Reshaping a minibinder against Q56419

The starting design is a 108-residue minibinder that rests its fourth and fifth helices against the target, the protein with UniProt accession Q56419.

Target sequence: MEGRTLEEVQEEVFKRHGVLVPKKELEDLAKALEEAGLLLTEKVEARLKEEEEKLKRERPMRLAGLSYPEGEREARAFLEAFRASYPGEGEEARVLLMPHLEPSRVPEVYGAALAALEKTPPPERIYLVGVAHRPLKEKAAALPVPFQTPFGPALPDLPALQALDALLPFELFNTPLAFREEHSLELPLFFLKGRFPEARVLPLLVARRSPELGEALKVVLRDFPGLLVLAVDLSHVGPRFGDTPLTRTLAEEARRRDLGFLERLAEGEPEAALAFLGANPTRIDGVEVVASLLPLLRERKGKVLAHRLDLEAPTLSAVGAGTLVL

Starting design: GDLIERLEELAEEVIRYLKEHGEEELAREIEEQIKDIIEALKSGDTESAIEILTELAETIARVLHRLGWPERLVQKVAWLIYDVARALGMSPEQIYEIAKRFARAIER

Backbone model:
């Protein structure tokens, strides 16, 4: 019924099928379909409201048994195996960039993050900044509740979250449902909670560039010191991402782009890192996170510990992942 | 919701906990502060409520640090202080300062 009157529909049915349907019957059908749609909408809305209320109390594990083990003992062995996949030593991090890609696909990249955490004094809190894969009502959001892990609940740092909320020009606690399936927080959190079981967490998502978030976090981090974690993936190339099929040349270009981006971040030059990717939104997952957090990245020097461009042969696509300490 | 009911519930829980740990004078102090906040909320005296809320946050935070208050209770207190501060129309700077004071008192 895309802009057609009932009379036009009636005429087309007659032309195609030789049956004249009375206008009243078409009107009755339209009303019945509308009423059925209203009932379905009401059921969906009621279910979503119920899930939202549950998320206001806690965020349960969604990837246990899929991306990491559900049992605590097996989860600790899993962490040890990932650490072992990276033979290098880490460096102390005040800012850690790590992936949120499926851990089994980039084990040494997560292992490098664990190596950095070994050199990092246990923080009182972790600012975990992921990428929103579902729409947010604002540019950024937080969910100030315990996140369940195999190592016990990761407790929220409520005073720091409340201080952050107070400084922002929008409500920070704005889209609980966006956290329900958000792997960009859950996957890094498994590694962080396993290594720092007593640290509280600020679970944050960025949907779009928010300079206000970076300025507010700079103030909050001064008074509430902690580890800042950017849980971001890098290049996304190939047909799974709306691109041409991956070739050896395109893979090498993606790898160079990822490393050039990371190296400029490691030099304390986040604006140069963004400019290196060009004027348009890049195929790099975490651009909005980096662009939001510029005040926290400027003049902070560090080191790239690991990188992998994870090749997806069946889809002719790839995703980059890296570990950077600042 | 009903901030007064939440304040009354918190008062009962905090006072009971303090008395069980031999802190009757502090329990009386907190009980009086909560009563005064409730009265200020009912009368619309926001300036008095803000002053009392600030003092209450620090007092409760000192107790949390000293006695090792259960994390569930810490979270309940943190949310109530925040919700009351917003309901009173405190400025962003005032709310930030209360959150900072609470956190630092817990850490000390």
């Amino acid at each position: 019924m895309e802009g057609r009157t009932l009379e036009e529909v009636q005429e087309e049915v007659f032309k195609r099928h030789g049956v004249l349907v009375p206008k009243k019957e078409l009107e009755d059908l339209a009303k019945a379909l509308e009423e059925a749609g209203l009932l379905l909408t009401e059921k969906v809305e009621a279910r979503l409201k119920e899930e939202e209320e549950k998320l206001k109390r806690e965020r349960p594990m969604r990837l246990a048994g899929l991306s990491y083990p559900e049992g605590e003992r097996e989860a600790r062995a899993f962490l040890e195996a990932f650490r072992a996949s990276y033979p290098g030593e880490g460096e102390e991090a005040r800012v850690l960039l790590m992936p949120h890609l499926e851990p089994s696909r980039v084990p040494e990249v997560y292992g490098a993050a664990l190596a950095a955490l070994e050199k990092t004094p246990p923080p009182e809190r972790i600012y975990l900044v992921g990428v929103a894969h579902r729409p947010l009502k604002e540019k950024a959001a937080a969910l100030p509740v315990p996140f369940q892990t195999p190592f016990g609940p990761a407790l929220p740092d409520l005073p720091a979250l409340q201080a952050l909320d107070a400084l922002l020009p929008f409500e920070l606690f704005n889209t609980p449902l966006a956290f329900r399936e958000e792997h960009s927080l859950e996957l890094p959190l498994f590694f962080l909670k396993g290594r720092f079981p007593e640290a509280r967490v600020l679970p944050l998502l960025v949907a779009r560039r928010s300079p206000e978030l970076g300025e507010a976090l700079k103030v909050v981090l001064r008074d509430f010191p902690g580890l800042l974690v950017l849980a971001v993936d890098l290049s996304h190339v190939g047909p799974r991402f709306g691109d041409t099929p991956l070739t050896r040349t395109l893979a090498e270009e993606a790898r160079r782009r990822d490393l050039g981006f990371l190296e400029r971040l490691a030099e304390g030059e986040p604006e140069a890192a963004l400019a290196f990717l060009g004027a348009n939104p890049t195929r790099i997952d975490g651009v909005e996170v980096v662009a939001s957090l510029l005040p926290l990245l400027r003049e902070r020097k560090g080191k790239v510990l690991a990188h992998r461009l994870d090749l997806e042969a069946p889809t002719l696509s790839a995703v980059g992942a890296g570990t950077l300490v600042l | 919701g009903d901030l007064i009911e939440r304040l009354e519930e918190l008062a009962e829980e905090v006072i009971r906990y303090l008395k069980e740990h031999g802190e009757e004078e502090l329990a009386r102090e907190i009980e009086e502060q909560i009563k005064d906040i409730i009265e200020a909320l009912k009368s619309g005296d926001t300036e008095s409520a803000i002053e009392i809320l600030t003092e209450l946050a620090e007092t409760i935070a000192r107790v949390l640090h000293r006695l090792g208050w259960p994390e569930r209770l810490v979270q309940k207190v943190a949310w109530l202080i925040y919700d009351v501060a917003r309901a009173l129309g405190m400025s962003p700077e005032q709310i930030y300062e209360i959150a900072k004071r609470f956190a630092r008192a817990i850490e000390r």

The structures and outcomes described here are computed predictions that no experiment has verified.

On binder helix 4, Gln75, Ala78 and Trp79 gather around the target's Leu158, while Tyr82 and Arg86 engage its Asp165. On helix 5, Tyr96 lies in a largely hydrophobic target patch, and Lys100 and Arg104 pair with the target's Asp223. Throughout, every residue mentioned with a number above 108 belongs to the target, and the rest belong to the binder. Each candidate is built on the current lead, initially the starting design.

Candidate 1. The swaps are Glu71→Trp/Gln75→Asn/Tyr96→Phe. Glu71 touches Leu155 and forms a salt bridge with Arg200, Gln75 meets Leu158, and Tyr96 hydrogen-bonds to Asp223 and the Val219 backbone. Once they are introduced, predicted binding becomes neither tighter nor weaker, so the starting design stays. Trp71 trades the salt bridge for contact with Pro146, Asn75 still reaches Leu158, and Phe96 loses both hydrogen bonds but adds Phe224. Arg86 also loses its salt bridges. Extra hydrophobic contact may offset the polar losses.

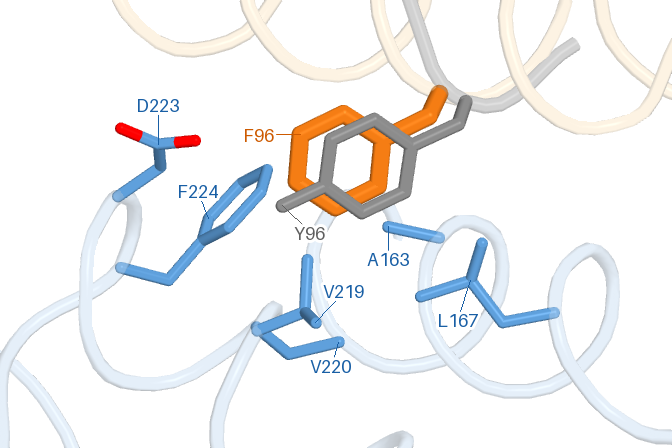
Tyr96→Phe, with the old side chain gray, the new one orange, and target residues Ala163, Leu167, Val219, Val220, Asp223 and Phe224 blue. These views use one predicted model apiece and draw its polar contacts as dashes; only those that persist from model to model count as bonds in the text.

Candidate 2. In Trp69→Ala/Arg72→Glu/Ile95→Leu, only Ile95 starts with a steady target contact, at Ala166. With these swaps installed, the binder is predicted to be far superior, and it becomes the current lead. Leu95 only grazes Ala166, Ala99 gains contact with Gln162, and Ala69 and Glu72 have no lasting target partner. These contacts do not explain so large a gain, and no single swap can take the credit.

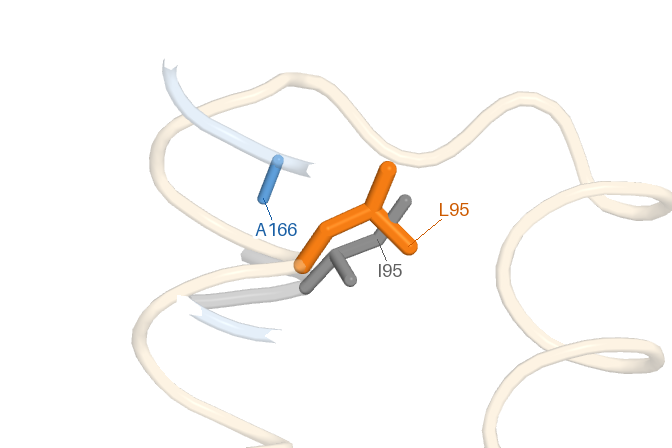
Ile95→Leu beside the target's Ala166.

Candidate 3. Consider Asp83→Tyr/Leu95→Ile, which replaces an aspartate outside the interface and the leucine brushing Ala166. The pair tends to leave modelled binding alone and is not kept. Tyr83 finds no partner, Ile95 rests on Ala166, and Tyr82 loses its hydrogen bond to the Gln162 backbone. Restoring isoleucine appears to cost little, hinting that the previous gain owes more to position 69 or 72.

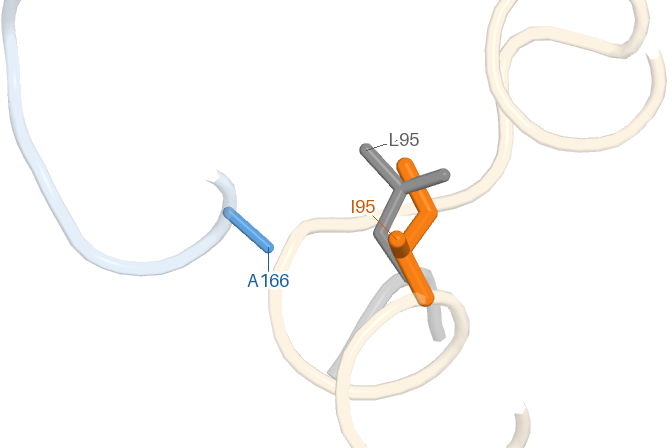
Leu95→Ile beside the target's Ala166.

Candidate 4. Tyr82→Met/Leu95→Ile changes the same leucine and a tyrosine that lies against Gln162 and Asp165, hydrogen-bonding to Asp165 and the backbones of Gln162 and Ala166. Against the target, this variant is predicted to perform far worse than the current lead. Ile95 meets Ala166, but Met82 retains only packing against Gln162, and Ala78 loses its hold on Leu158 and Gln162. Since candidate 3 tolerates Ile95, the likelier cause is methionine, which cannot replace the tyrosine's hydroxyl.

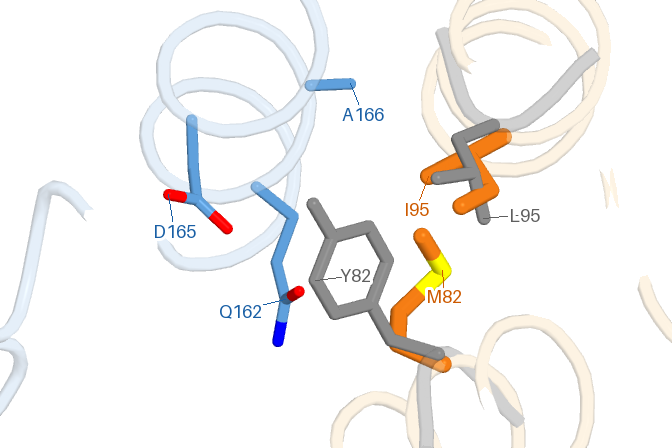
Tyr82→Met/Leu95→Ile with the target's Gln162, Asp165 and Ala166.

Candidate 5. Leu95→Phe alone enlarges the residue skimming Ala166. This variant is expected to bind far less tightly than the current lead. Phe95 sits against Ala166 and Tyr82 reaches Phe173, but Tyr82 loses its bond to the Gln162 backbone and Glu71 leaves Leu155. The rigid ring may be too bulky here, shifting how helix 4 sits.

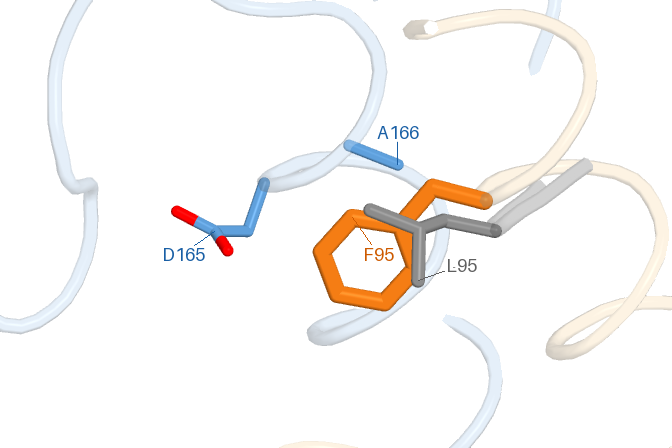
Leu95→Phe near the target's Asp165 and Ala166.

Candidate 6. Leu95→Ile/Ile98→Met alters the light contact with Ala166 and a residue without a steady target partner. When it comes to this pair, computed binding stays where it was, as does the current lead. Ile95 settles against Ala166, Met98 remains off the interface, and the salt bridge from Arg104 to Asp223 disappears. That bridge seems dispensable, perhaps because Lys100 serves the same aspartate.

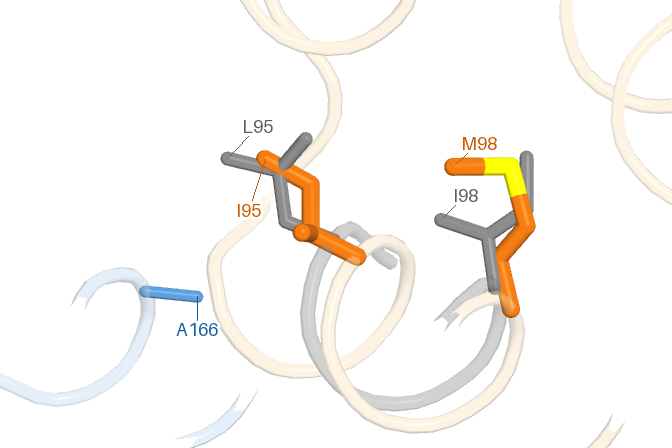
Leu95→Ile/Ile98→Met with the target's Ala166.

Candidate 7. Leu95→Ile/Ile98→Phe revisits those residues, one grazing Ala166 and the other off the interface. Once these swaps are introduced, the design becomes a far weaker binder in the model and is dropped. Ile95 again meets Ala166, Arg104 again loses its bridge, and Phe98 makes no steady target contact. Only position 98 differs from candidate 6, so the ring is implicated. It may disturb the binder's own packing where flexible methionine can adapt.

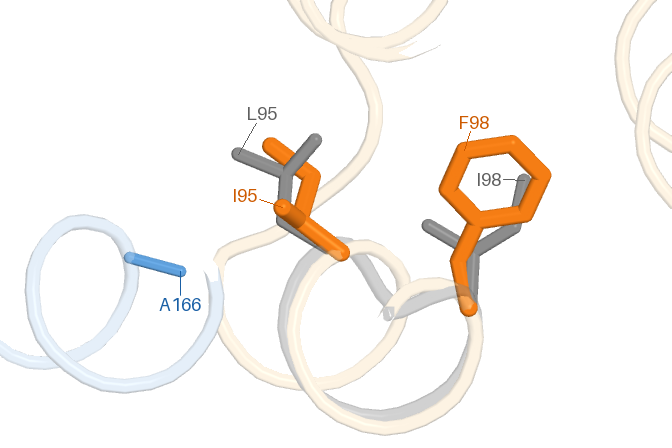
Leu95→Ile/Ile98→Phe with the target's Ala166.

Candidate 8. Ala103→Ser adds a hydroxyl to a small residue nestled against Pro159 and Phe224. With it installed, the binder is predicted to be superior, and it becomes the current lead. Ser103 touches the same two residues and shows no new hydrogen bond to the target. It may fill the space more snugly, though the contacts leave the reason open.

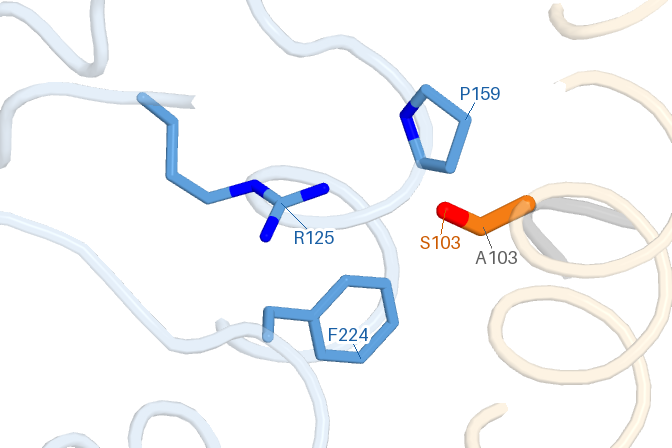
Ala103→Ser among the target's Arg125, Pro159 and Phe224.

Candidate 9. Consider Glu93→Arg/Ile98→Leu/Ala99→Ser, where only Ala99 steadily touches the target, at Gln162 and Ala163. The combination tends to leave predicted binding unchanged and is set aside. Ser99 keeps both contacts, while Arg93 and Leu98 gain none. Even a charge reversal seems tolerable at a position with no target partner.

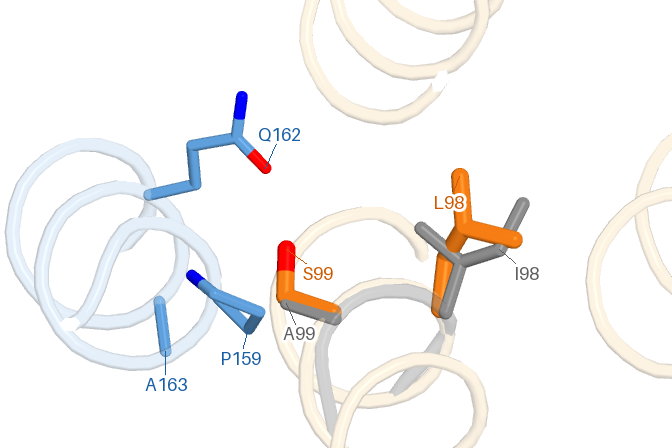
Ile98→Leu/Ala99→Ser with the target's Pro159, Gln162 and Ala163.

Candidate 10. The swaps are Leu95→Ile/Ser103→Ala/Glu107→Trp. Leu95 now rests on Ala166 and Ser103 on Pro159 and Phe224, while Glu107 pairs with Arg125 and Arg200 but lies near the like-charged Glu124. Against the target, the variant is modelled to perform on par with the current lead, which stays. Ile95 and Ala103 keep their predecessors' partners. Trp107 hydrogen-bonds to Asp157 and leans on Pro159 and Arg200, which may compensate for losing the salt bridges and the serine.

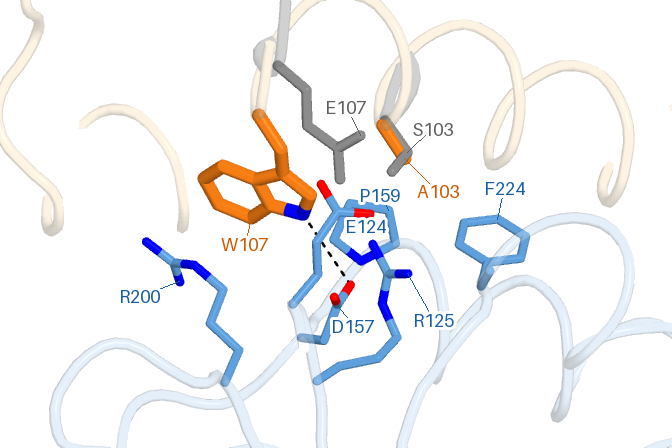
Ser103→Ala/Glu107→Trp with the target's Glu124, Arg125, Asp157, Pro159, Arg200 and Phe224.

Candidate 11. Val63→Leu/Ala99→Ser changes a helix 3 valine outside the interface and the alanine facing Gln162 and Ala163. This variant is expected to bind about as tightly as the current lead and is not adopted. Leu63 makes no steady target contact and Ser99 preserves both of its own, although Glu107 now lies near the like-charged Asp157. The interface probably changes too little to matter.

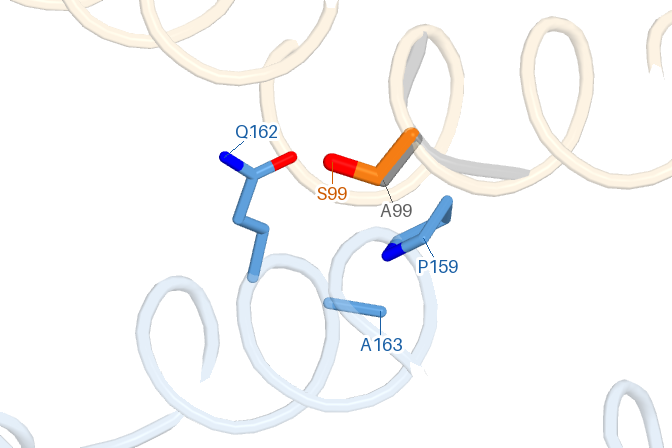
Ala99→Ser with the target's Pro159, Gln162 and Ala163.

Candidate 12. In Val74→Ile/Leu95→Ile/Ser103→Ala, the helix 4 valine has no steady target partner, Leu95 touches Ala166, and Ser103 touches Pro159 and Phe224. For this trio, computed binding stays about where it was, and the current lead stands. The new residues keep that pattern, while Ala99 loses Gln162. Giving up Ser103 carries no clear cost here, so its benefit may depend on context or be offset by the other swaps.

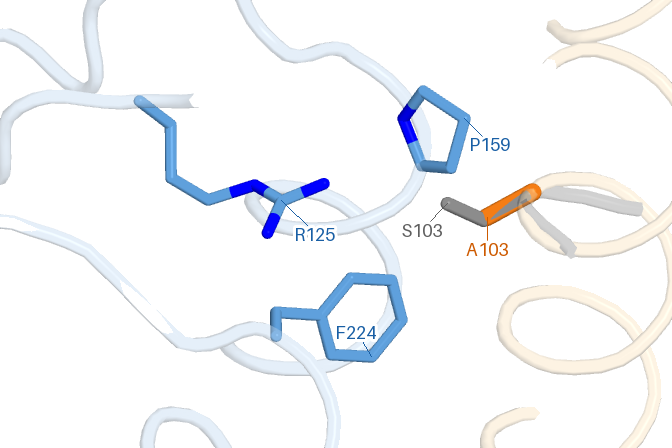
Ser103→Ala among the target's Arg125, Pro159 and Phe224.

Candidate 13. Val63→Leu/Val74→Met/Ala99→Ser replaces two valines outside the interface and the alanine against Gln162 and Ala163. Once they are introduced, predicted binding becomes tighter, making this the current lead. Ser99 holds the same partners, and neither Leu63 nor Met74 gains any. Met74 is the only difference from candidate 11, so it appears decisive, at least alongside the other two. It may improve packing within the binder and steady helix 4.

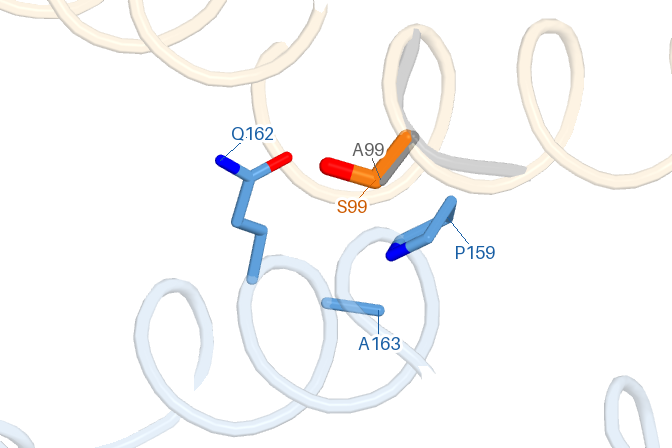
Ala99→Ser beside the target's Pro159, Gln162 and Ala163.

Candidate 14. Arg86→Gln removes a positive charge that only lightly contacts Asp165 and Glu171. With it installed, the binder is predicted to be far inferior, and the swap is discarded. The model cannot place this candidate reliably, so its new contacts are uncertain. Attraction to the two acidic residues may matter more than the faint contact suggests, since charges act over a distance.

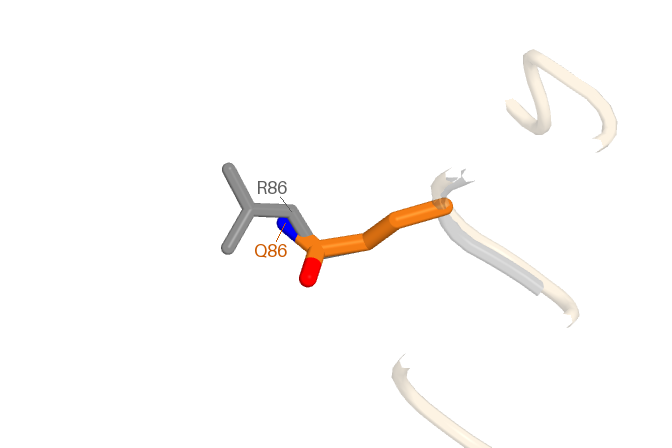
Arg86→Gln, with the previous binder overlaid on the candidate's pose.

The best design overall is candidate 13, which carries Val63→Leu/Trp69→Ala/Arg72→Glu/Val74→Met/Ile95→Leu/Ala99→Ser/Ala103→Ser. It is predicted to bind far better than the start, with a confidently modelled interface.

Final design: GDLIERLEELAEEVIRYLKEHGEEELAREIEEQIKDIIEALKSGDTESAIEILTELAETIARLLHRLGAPEELMQKVAWLIYDVARALGMSPEQLYEISKRFSRAIER

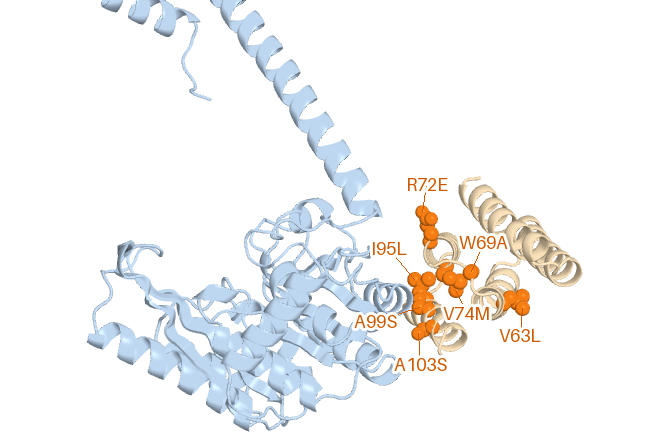
The final complex, with the target pale blue, the binder pale orange, and side chains that differ from the start as orange spheres.

The predictions favor an interface carried by helices 4 and 5. On helix 4, they favor tyrosine at 82, hydrogen-bonding around the target's Gln162, Asp165 and Ala166, and arginine at 86, even though it makes no steady contact in the final model. Ala78 and Trp79 cover the target's Leu158, but neither is varied.

On helix 5, the predictions support an aromatic residue at 96 for the hydrophobic patch, leucine or isoleucine at 95, and small residues at 99 and 103, with serine preferred at 103 when tested alone. Lys100, also unvaried, complements the target's Asp223. Away from the interface, they favor Met74 in the company of Leu63 and Ser99, and the combination containing Ala69 and Glu72. They argue against phenylalanine at 95 or 98, replacing Tyr82 with methionine, and neutralizing Arg86.